# Mutating a nanobody against a DUF4440 domain-containing protein

The nanobody covers a mixed surface on its target, a DUF4440 domain-containing protein from Pseudomonadota. A helix lies beside strands and loops, and together they present a hydrophobic patch with charged residues around it.

Target sequence: MSDVSFEAVTREIRRRSDNFASFFRAGDAAGLVADYYVDEPQMSAPDMPLLTSRAAITGLFEELMKGFSACDLTQHDVRVSGERAYELGIAIVTPKDASAPKVDCRYVIVWRKAADGWRVELDFFAFGKLI

Starting nanobody: QVQLQESGGGLVQAGGSLRLSCAASEHPGYIFYLGWFRQAPGKEREFVAAISRFGSSTYYADSVKGRFTISRDNAKRTQYLQMSSLKPEDTAVYYCAASRGLLPSDEPEDYAYWGQGTQVTVSS

Computed backbone of the complex, before any changes:
Amino acid sequence: MSDVSFEAVTREIRRRSDNFASFFRAGDAAGLVADYYVDEPQMSAPDMPLLTSRAAITGLFEELMKGFSACDLTQHDVRVSGERAYELGIAIVTPKDASAPKVDCRYVIVWRKAADGWRVELDFFAFGKLI
Amino acid sequence: QVQLQESGGGLVQAGGSLRLSCAASEHPGYIFYLGWFRQAPGKEREFVAAISRFGSSTYYADSVKGRFTISRDNAKRTQYLQMSSLKPEDTAVYYCAASRGLLPSDEPEDYAYWGQGTQVTVSS
Repeated sequence: MSDVSFEAVTREIRRRSDNFASFFRAGDAAGLVADYYVDEPQMSAPDMPLLTSRAAITGLFEELMKGFSACDLTQHDVRVSGERAYELGIAIVTPKDASAPKVDCRYVIVWRKAADGWRVELDFFAFGKLI
Repeated sequence: QVQLQESGGGLVQAGGSLRLSCAASEHPGYIFYLGWFRQAPGKEREFVAAISRFGSSTYYADSVKGRFTISRDNAKRTQYLQMSSLKPEDTAVYYCAASRGLLPSDEPEDYAYWGQGTQVTVSS
């Protein structure tokens, strides 16, 4: 892949990740999922069965937004291959209760190039620090 | 490893009140919910209440709504169950628990850590 093509993809992915954080702060689970995920996404969350629909993922974010005020994403590495990209990253989840510590998560996600831009088709995250 | 220890159980007359406490040795970031369950002799362990560790959401079994209040103090790593208007059918061993997953649950299998239990006996 050319450096220009790689830079364009990573810029779009960064924008989607920034939008994700903004929707989370706004408490807008439906908007978050519509902007970030493909139509038929998959998510593996800790100690849960695989989620296989936007509706199921929206329900998870709705529940998380009851306890948390922010979820900020930091990209550690992004690799692009054709119409797929994968991202290794860090999510820091900020509790609404100031007496509780922030939650460190690490993730790998697979992006797919759709007609209207890049969206996440597979999201796998775990608790703990990446590095 | 997380260790939970209940206290505050005992004998109380019907209509009375009792406050249970549960101290935790630690609160790892992956523990999202704190809960109470109870088990009467010959019965399955049943859900009583749960509270979000990170927010203000609380959940109660229908049989205890309006009579029991769950609370927590994260700085002390302690959760509480305030029981009021106690009935003989509230007699059970009460267990505190900490969640395995991200969502609130009334299923015992969704809780990873458990105390050893404290007996509550409500006499008429």

Numbering runs sequentially along each chain and follows no antibody scheme. All structures and changes in binding described here are predictions, and none is measured. Each round mutates the template, meaning the best design so far.

## Round 1: Phe54 to Tyr

Phe54 in CDR2 rests against target Gly67, Phe68, Pro95, Ala100 and Val103, and shares a backbone hydrogen bond with target Asp97. With tyrosine under evaluation, the result is a looser predicted binder than the template.

The variant cannot be placed reliably on the target, so no contacts explain the cost of the added hydroxyl.

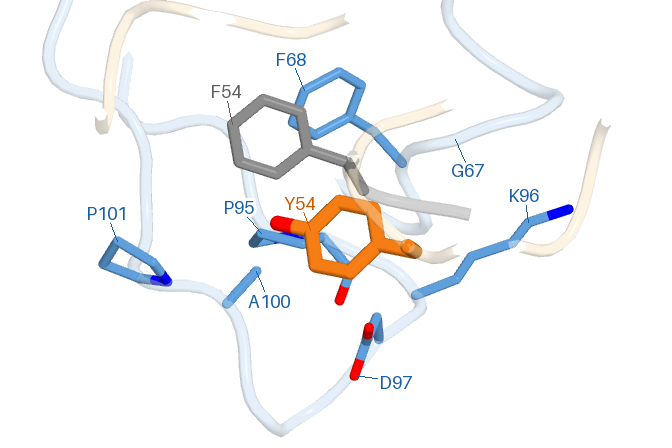
Phe54 to Tyr is laid onto the template's pose, with the old side chain gray, the new one orange, and target residues including Phe68, Pro95 and Asp97 blue. Each close-up shows one of several predicted models, with close polar atoms joined by dashes; the text follows the consensus of the predictions, so the two can differ.

## Round 2: Gly29 to Arg

Gly29 in CDR1 only grazes target Val103. The computed effect of arginine is favorable for binding.

Arg29 lies against target Pro101 and forms a salt bridge with target Asp104. These gains probably outweigh the nearby like charge of target Lys129. Arg29 joins the template.

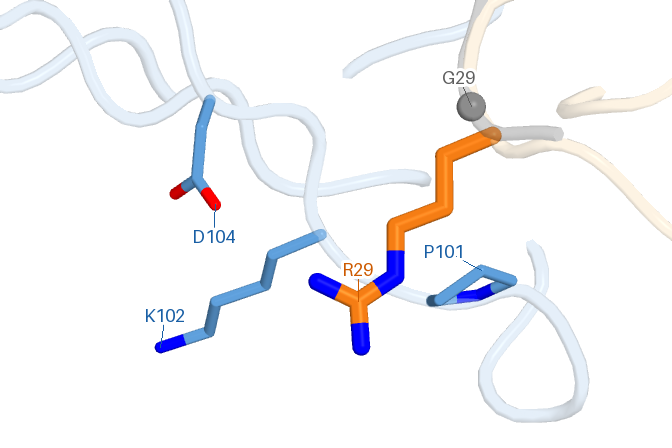
Gly29 to Arg is shown with target Pro101, Lys102 and Asp104.

## Round 3: Phe54 to Tyr

The mutation returns with Arg29 present, and Phe54 starts with the same contacts as before. One would expect this variant to bind more weakly than the template.

Tyr54 keeps most of the packing but loses target Gly67 and the backbone bond to target Asp97. Binder Arg29 gains a hydrogen bond to the backbone of target Lys102 and is no longer near target Lys129. The hydroxyl may change how CDR2 sits in this particular template.

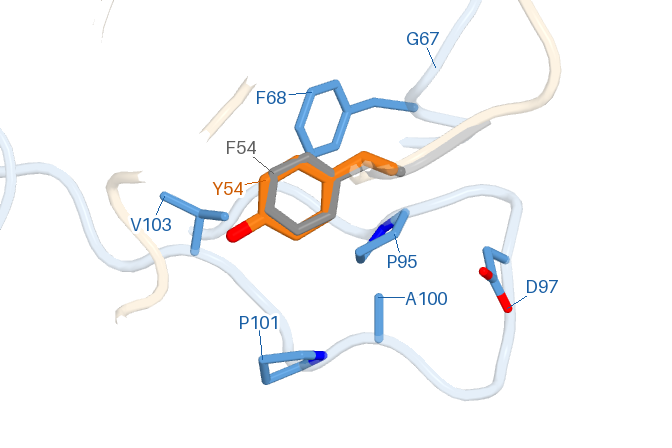
Phe54 to Tyr appears among target Gly67, Phe68, Pro95, Asp97 and Val103.

## Round 4: Glu107 to Arg

Glu107 in CDR3 has no lasting contact with the target. After the charge reversal, the modelled interaction is essentially undisturbed, and the template stays.

Arg107 is equally out of contact, which likely explains the indifference. Binder Arg29 parts from target Lys129, and binder Phe54 loses its backbone bond to target Asp97, so that bond may not be decisive.

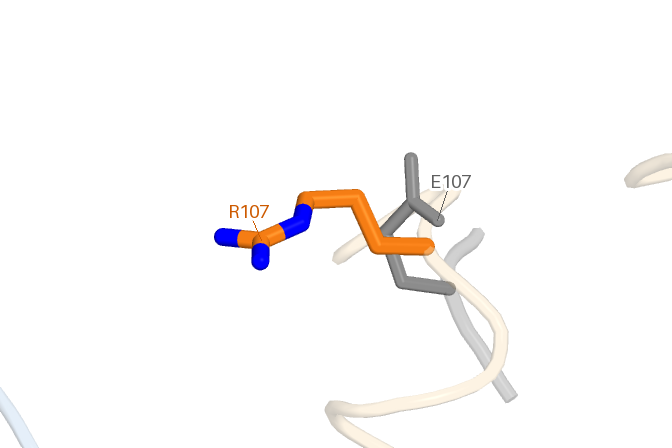
Glu107 to Arg has no target residue near enough to draw.

## Round 5: Ser52 to Leu, Arg53 to Ile, Leu103 to Trp

In CDR2, Ser52 brushes target Gly67, and Arg53 brushes target Asp97, Ala100 and Pro101. Leu103 in CDR3 sits against target Met48, Leu60 and Glu63. Relative to the template, these mutations greatly weaken the predicted association.

No dependable binding arrangement emerges. Tryptophan may be too bulky beside the helix, but its effect cannot be separated from the others.

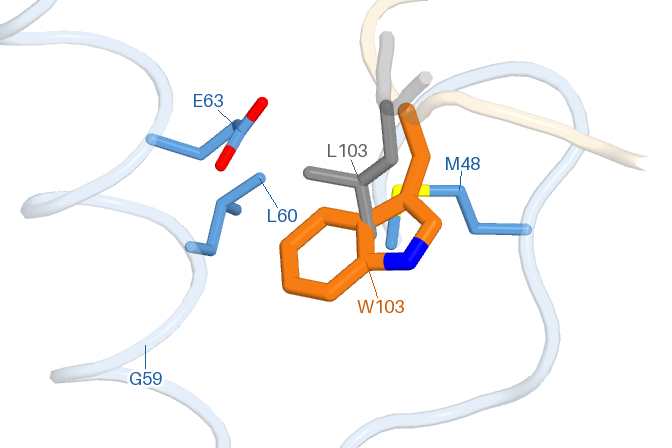
Leu103 to Trp is shown with target Met48, Gly59, Leu60 and Glu63.

## Round 6: Tyr30 to Thr, Tyr33 to Phe, Arg53 to Val

In CDR1, Tyr30 leans on target Phe127 and Tyr33 hydrogen-bonds to target Glu63. Binder Arg53 skims the target around Ala100. The combination evaluated here is a far looser predicted binder than the template.

Its position on the target is uncertain. Removing the ring at 30 and the hydroxyl at 33 plausibly costs both packing and hydrogen bonding, though neither is tested alone here.

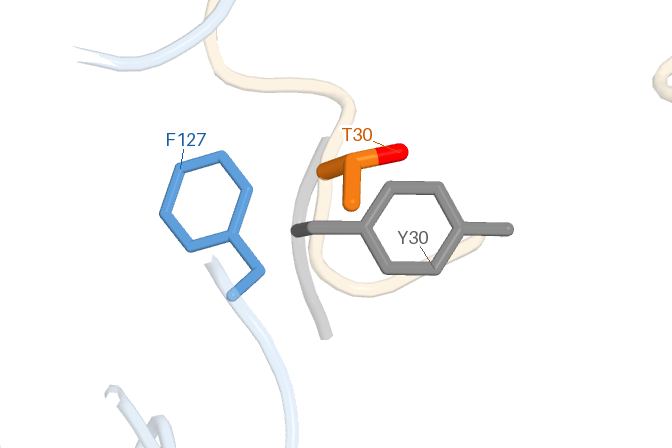
Tyr30 to Thr is shown beside target Phe127.

## Round 7: Tyr30 to Ile, Tyr59 to Trp, Pro104 to Ser

Binder Tyr30 touches target Phe127. Tyr59 in CDR2 hydrogen-bonds to target Glu63, against which CDR3's Pro104 rests. This entry's computed effect is strongly unfavorable for binding.

The modelled complex is too uncertain to give contacts. Every mutation replaces an interface residue, so any could contribute.

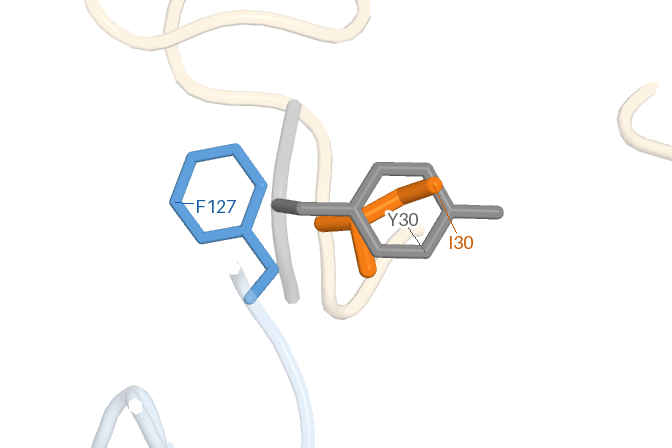
Tyr30 to Ile is laid onto the template's pose next to target Phe127.

## Round 8: Tyr59 to His

Binder Tyr59, a hydrogen-bond donor to target Glu63, now changes alone. Weaker binding than the template's is expected.

His59 hardly reaches the glutamate, probably because it is shorter. Binder Ser57 picks up a hydrogen bond to that carboxylate, apparently without compensating, and binder Phe54 loses its backbone bond to target Asp97.

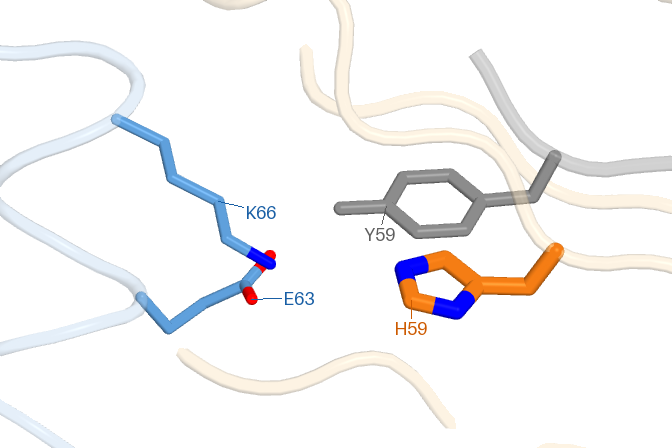
Tyr59 to His is shown with target Glu63 and Lys66.

## Round 9: Ile31 to Val, Phe54 to Tyr, Ala112 to Asn

Ile31 in CDR1 and Ala112 in CDR3 make no persistent contact, while binder Phe54 occupies the patch around target Phe68 and Pro95. Owing to these mutations together, the predicted interaction is greatly reinforced.

Val31 remains out of contact, Asn112 grazes target Asp47, and Tyr54's packing narrows to target Phe68 and Pro95. Binder Tyr33 now also presses against target Glu63. Binder Arg29 leaves target Lys129, and framework Arg72 loses its salt bridge to target Asp97.

These contacts do not readily explain so large a gain. Tyr54 alone is unfavorable twice, so its companions may either accommodate it or outweigh it. All three enter the template.

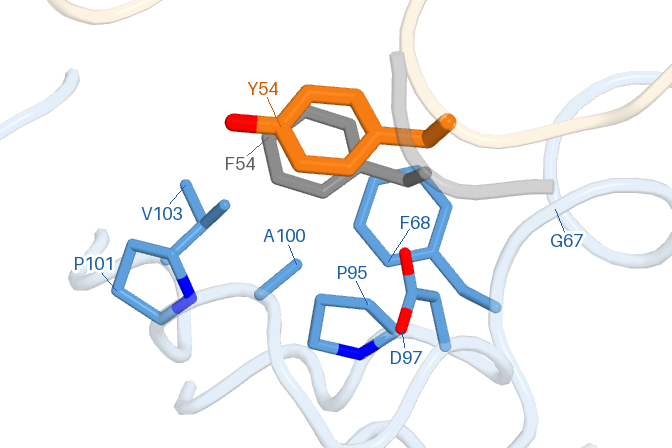
Phe54 to Tyr is shown with target Gly67, Phe68, Pro95 and Asp97.

## Round 10: Tyr30 to Gln

In the new template, Tyr30 lies against target Val103 and Phe127. Glutamine sharply weakens the modelled association.

The variant finds no convincing placement. A flexible polar side chain is probably a poor substitute for a ring on this hydrophobic surface, consistent with rounds 6 and 7.

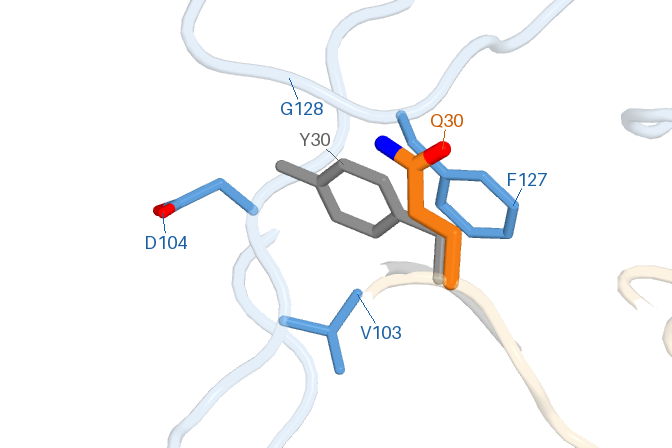
Tyr30 to Gln is shown with target Val103, Asp104, Phe127 and Gly128.

## Round 11: Phe32 to Arg, Tyr54 to Asn, Leu102 to Ile

Phe32 in CDR1 contacts target Phe68 and Phe127, and binder Tyr54 contacts target Phe68 and Pro95. Leu102 in CDR3 nestles among target Met48, Leu60, Leu64, Phe125 and Phe127. Evaluated together, the mutations give a much looser predicted binder.

New contacts cannot be assigned with confidence. Burying a charge, losing rings and moving a side-chain branch could each disrupt the hydrophobic center.

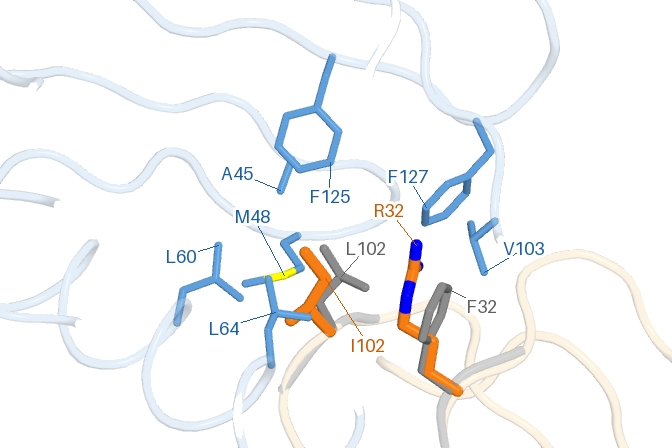
Leu102 to Ile and Phe32 to Arg are laid onto the template's pose near target Met48, Leu60, Leu64, Phe125 and Phe127.

## Round 12: Tyr33 to Arg, Gly55 to Val, Gly101 to Lys

Binder Tyr33 bonds to and rests against target Glu63. Gly55 in CDR2 skims target Lys66 and Gly67, and Gly101 in CDR3 skims target Pro46, Asp47 and Met48. The predicted effect is unfavorable.

Arg33 holds no stable contact, Val55 meets target Lys66, and Lys101 only brushes target Asp47. The nanobody shifts, bringing its His27 onto target Pro101, Tyr30 onto target Asp104 and Arg29 near target Lys129. Binder Tyr59 loses its bond to target Glu63, and binder Arg100 loses its packing and salt bridge with target Asp47. These losses probably outweigh the new packing.

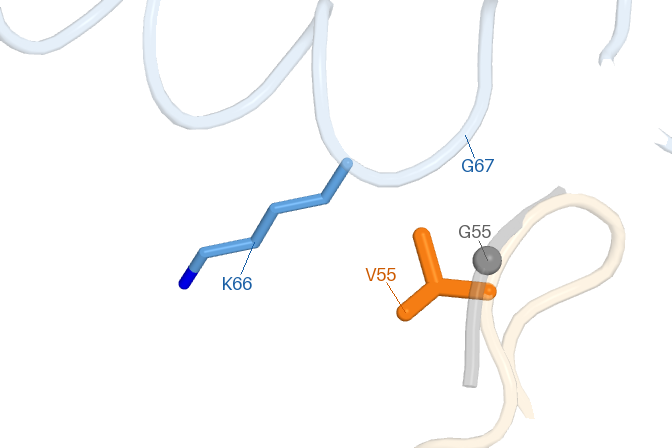
Gly55 to Val is shown with target Lys66 and Gly67.

## Round 13: Gly101 to Ser

Binder Gly101 lightly touches the target loop from Pro46 to Met48. One would expect the serine variant to bind about as tightly as the template.

Ser101 grazes target Asp47 and Met48, while binder Leu102 loses its packing against that methionine. Serine seems tolerated without adding anything, and glycine stays.

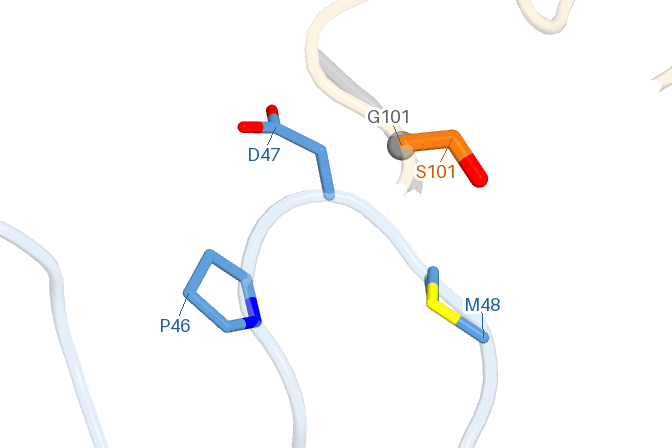
Gly101 to Ser is shown with target Pro46, Asp47 and Met48.

## Round 14: Gly55 to Lys

Binder Gly55 makes only glancing contact with target Lys66 and Gly67. With lysine there, the computed interaction is severely undermined.

Lys55 lies along both residues and forms a salt bridge with target Glu63. Binder Tyr30 and Phe32 gain contact with target Gly128 and Val103, respectively. However, binder Tyr33 and Tyr59 lose their hydrogen bonds to the glutamate, and Tyr33 also loses its packing. The salt bridge appears to displace more valuable interactions.

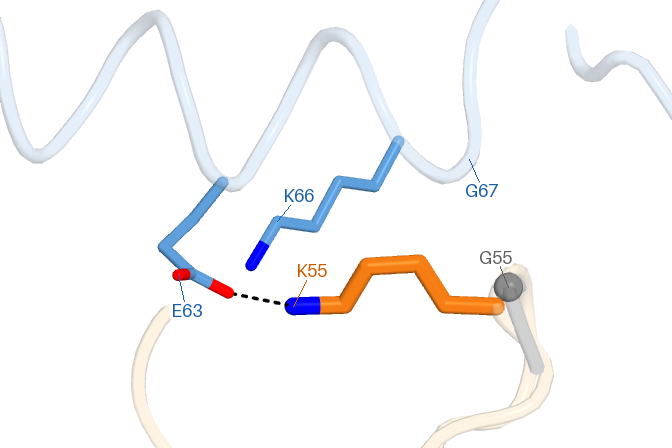
Gly55 to Lys is shown with target Glu63, Lys66 and Gly67.

## Round 15: Ser52 to Ala

In the current template, CDR2's Ser52 has no sustained target contact. Relative to that template, alanine strengthens the predicted association.

Ala52 has no such contact either, so the interface offers no explanation, although an effect on loop shape is possible. The mutation is kept.

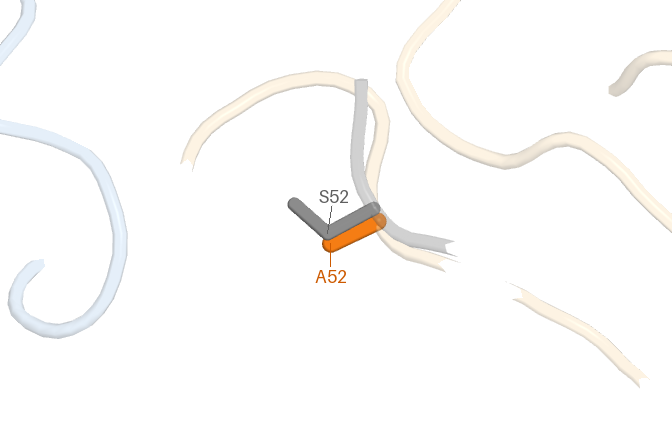
Ser52 to Ala is shown with no target residue within drawing range.

## The resulting design

The best design carries Gly29 to Arg, Ile31 to Val, Ser52 to Ala, Phe54 to Tyr and Ala112 to Asn. It is predicted to bind far better than the starting nanobody, with a confidently modelled interface.

Final sequence: QVQLQESGGGLVQAGGSLRLSCAASEHPRYVFYLGWFRQAPGKEREFVAAIARYGSSTYYADSVKGRFTISRDNAKRTQYLQMSSLKPEDTAVYYCAASRGLLPSDEPEDYNYWGQGTQVTVSS

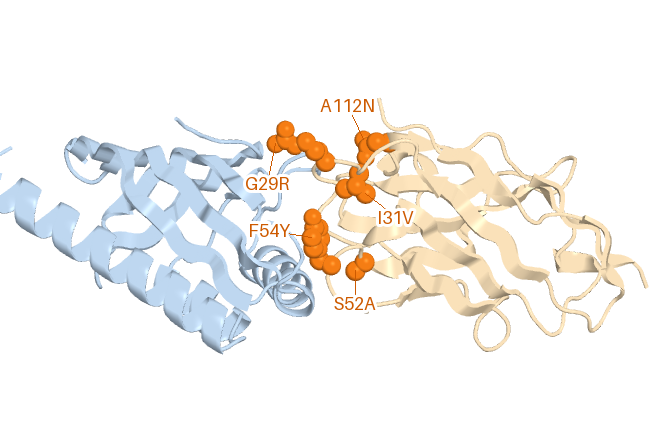
The whole complex shows the target in pale blue and the binder in pale orange, with side chains that differ from the start as orange spheres.

## What this target wants from a binder

The predictions favor a hydrophobic center, with binder Leu102 and Leu103 over target Met48 and Leu60, and aromatic rings at binder positions 30, 32 and 54 covering target Phe68, Pro95, Val103 and Phe127. The case for a ring is most direct at position 30. Tyrosine at 54 is favored only in the company of Val31 and Asn112.

Around that center, they favor binder Tyr33 and Tyr59 as hydrogen-bond donors to target Glu63, with binder Pro104 alongside and Arg100 against target Asp47. They also favor arginine at binder position 29, alanine at 52 and glycine at 55.

They argue against trading the central rings for polar side chains, shortening binder Tyr59, or adding a positive charge that competes with the tyrosines for target Glu63.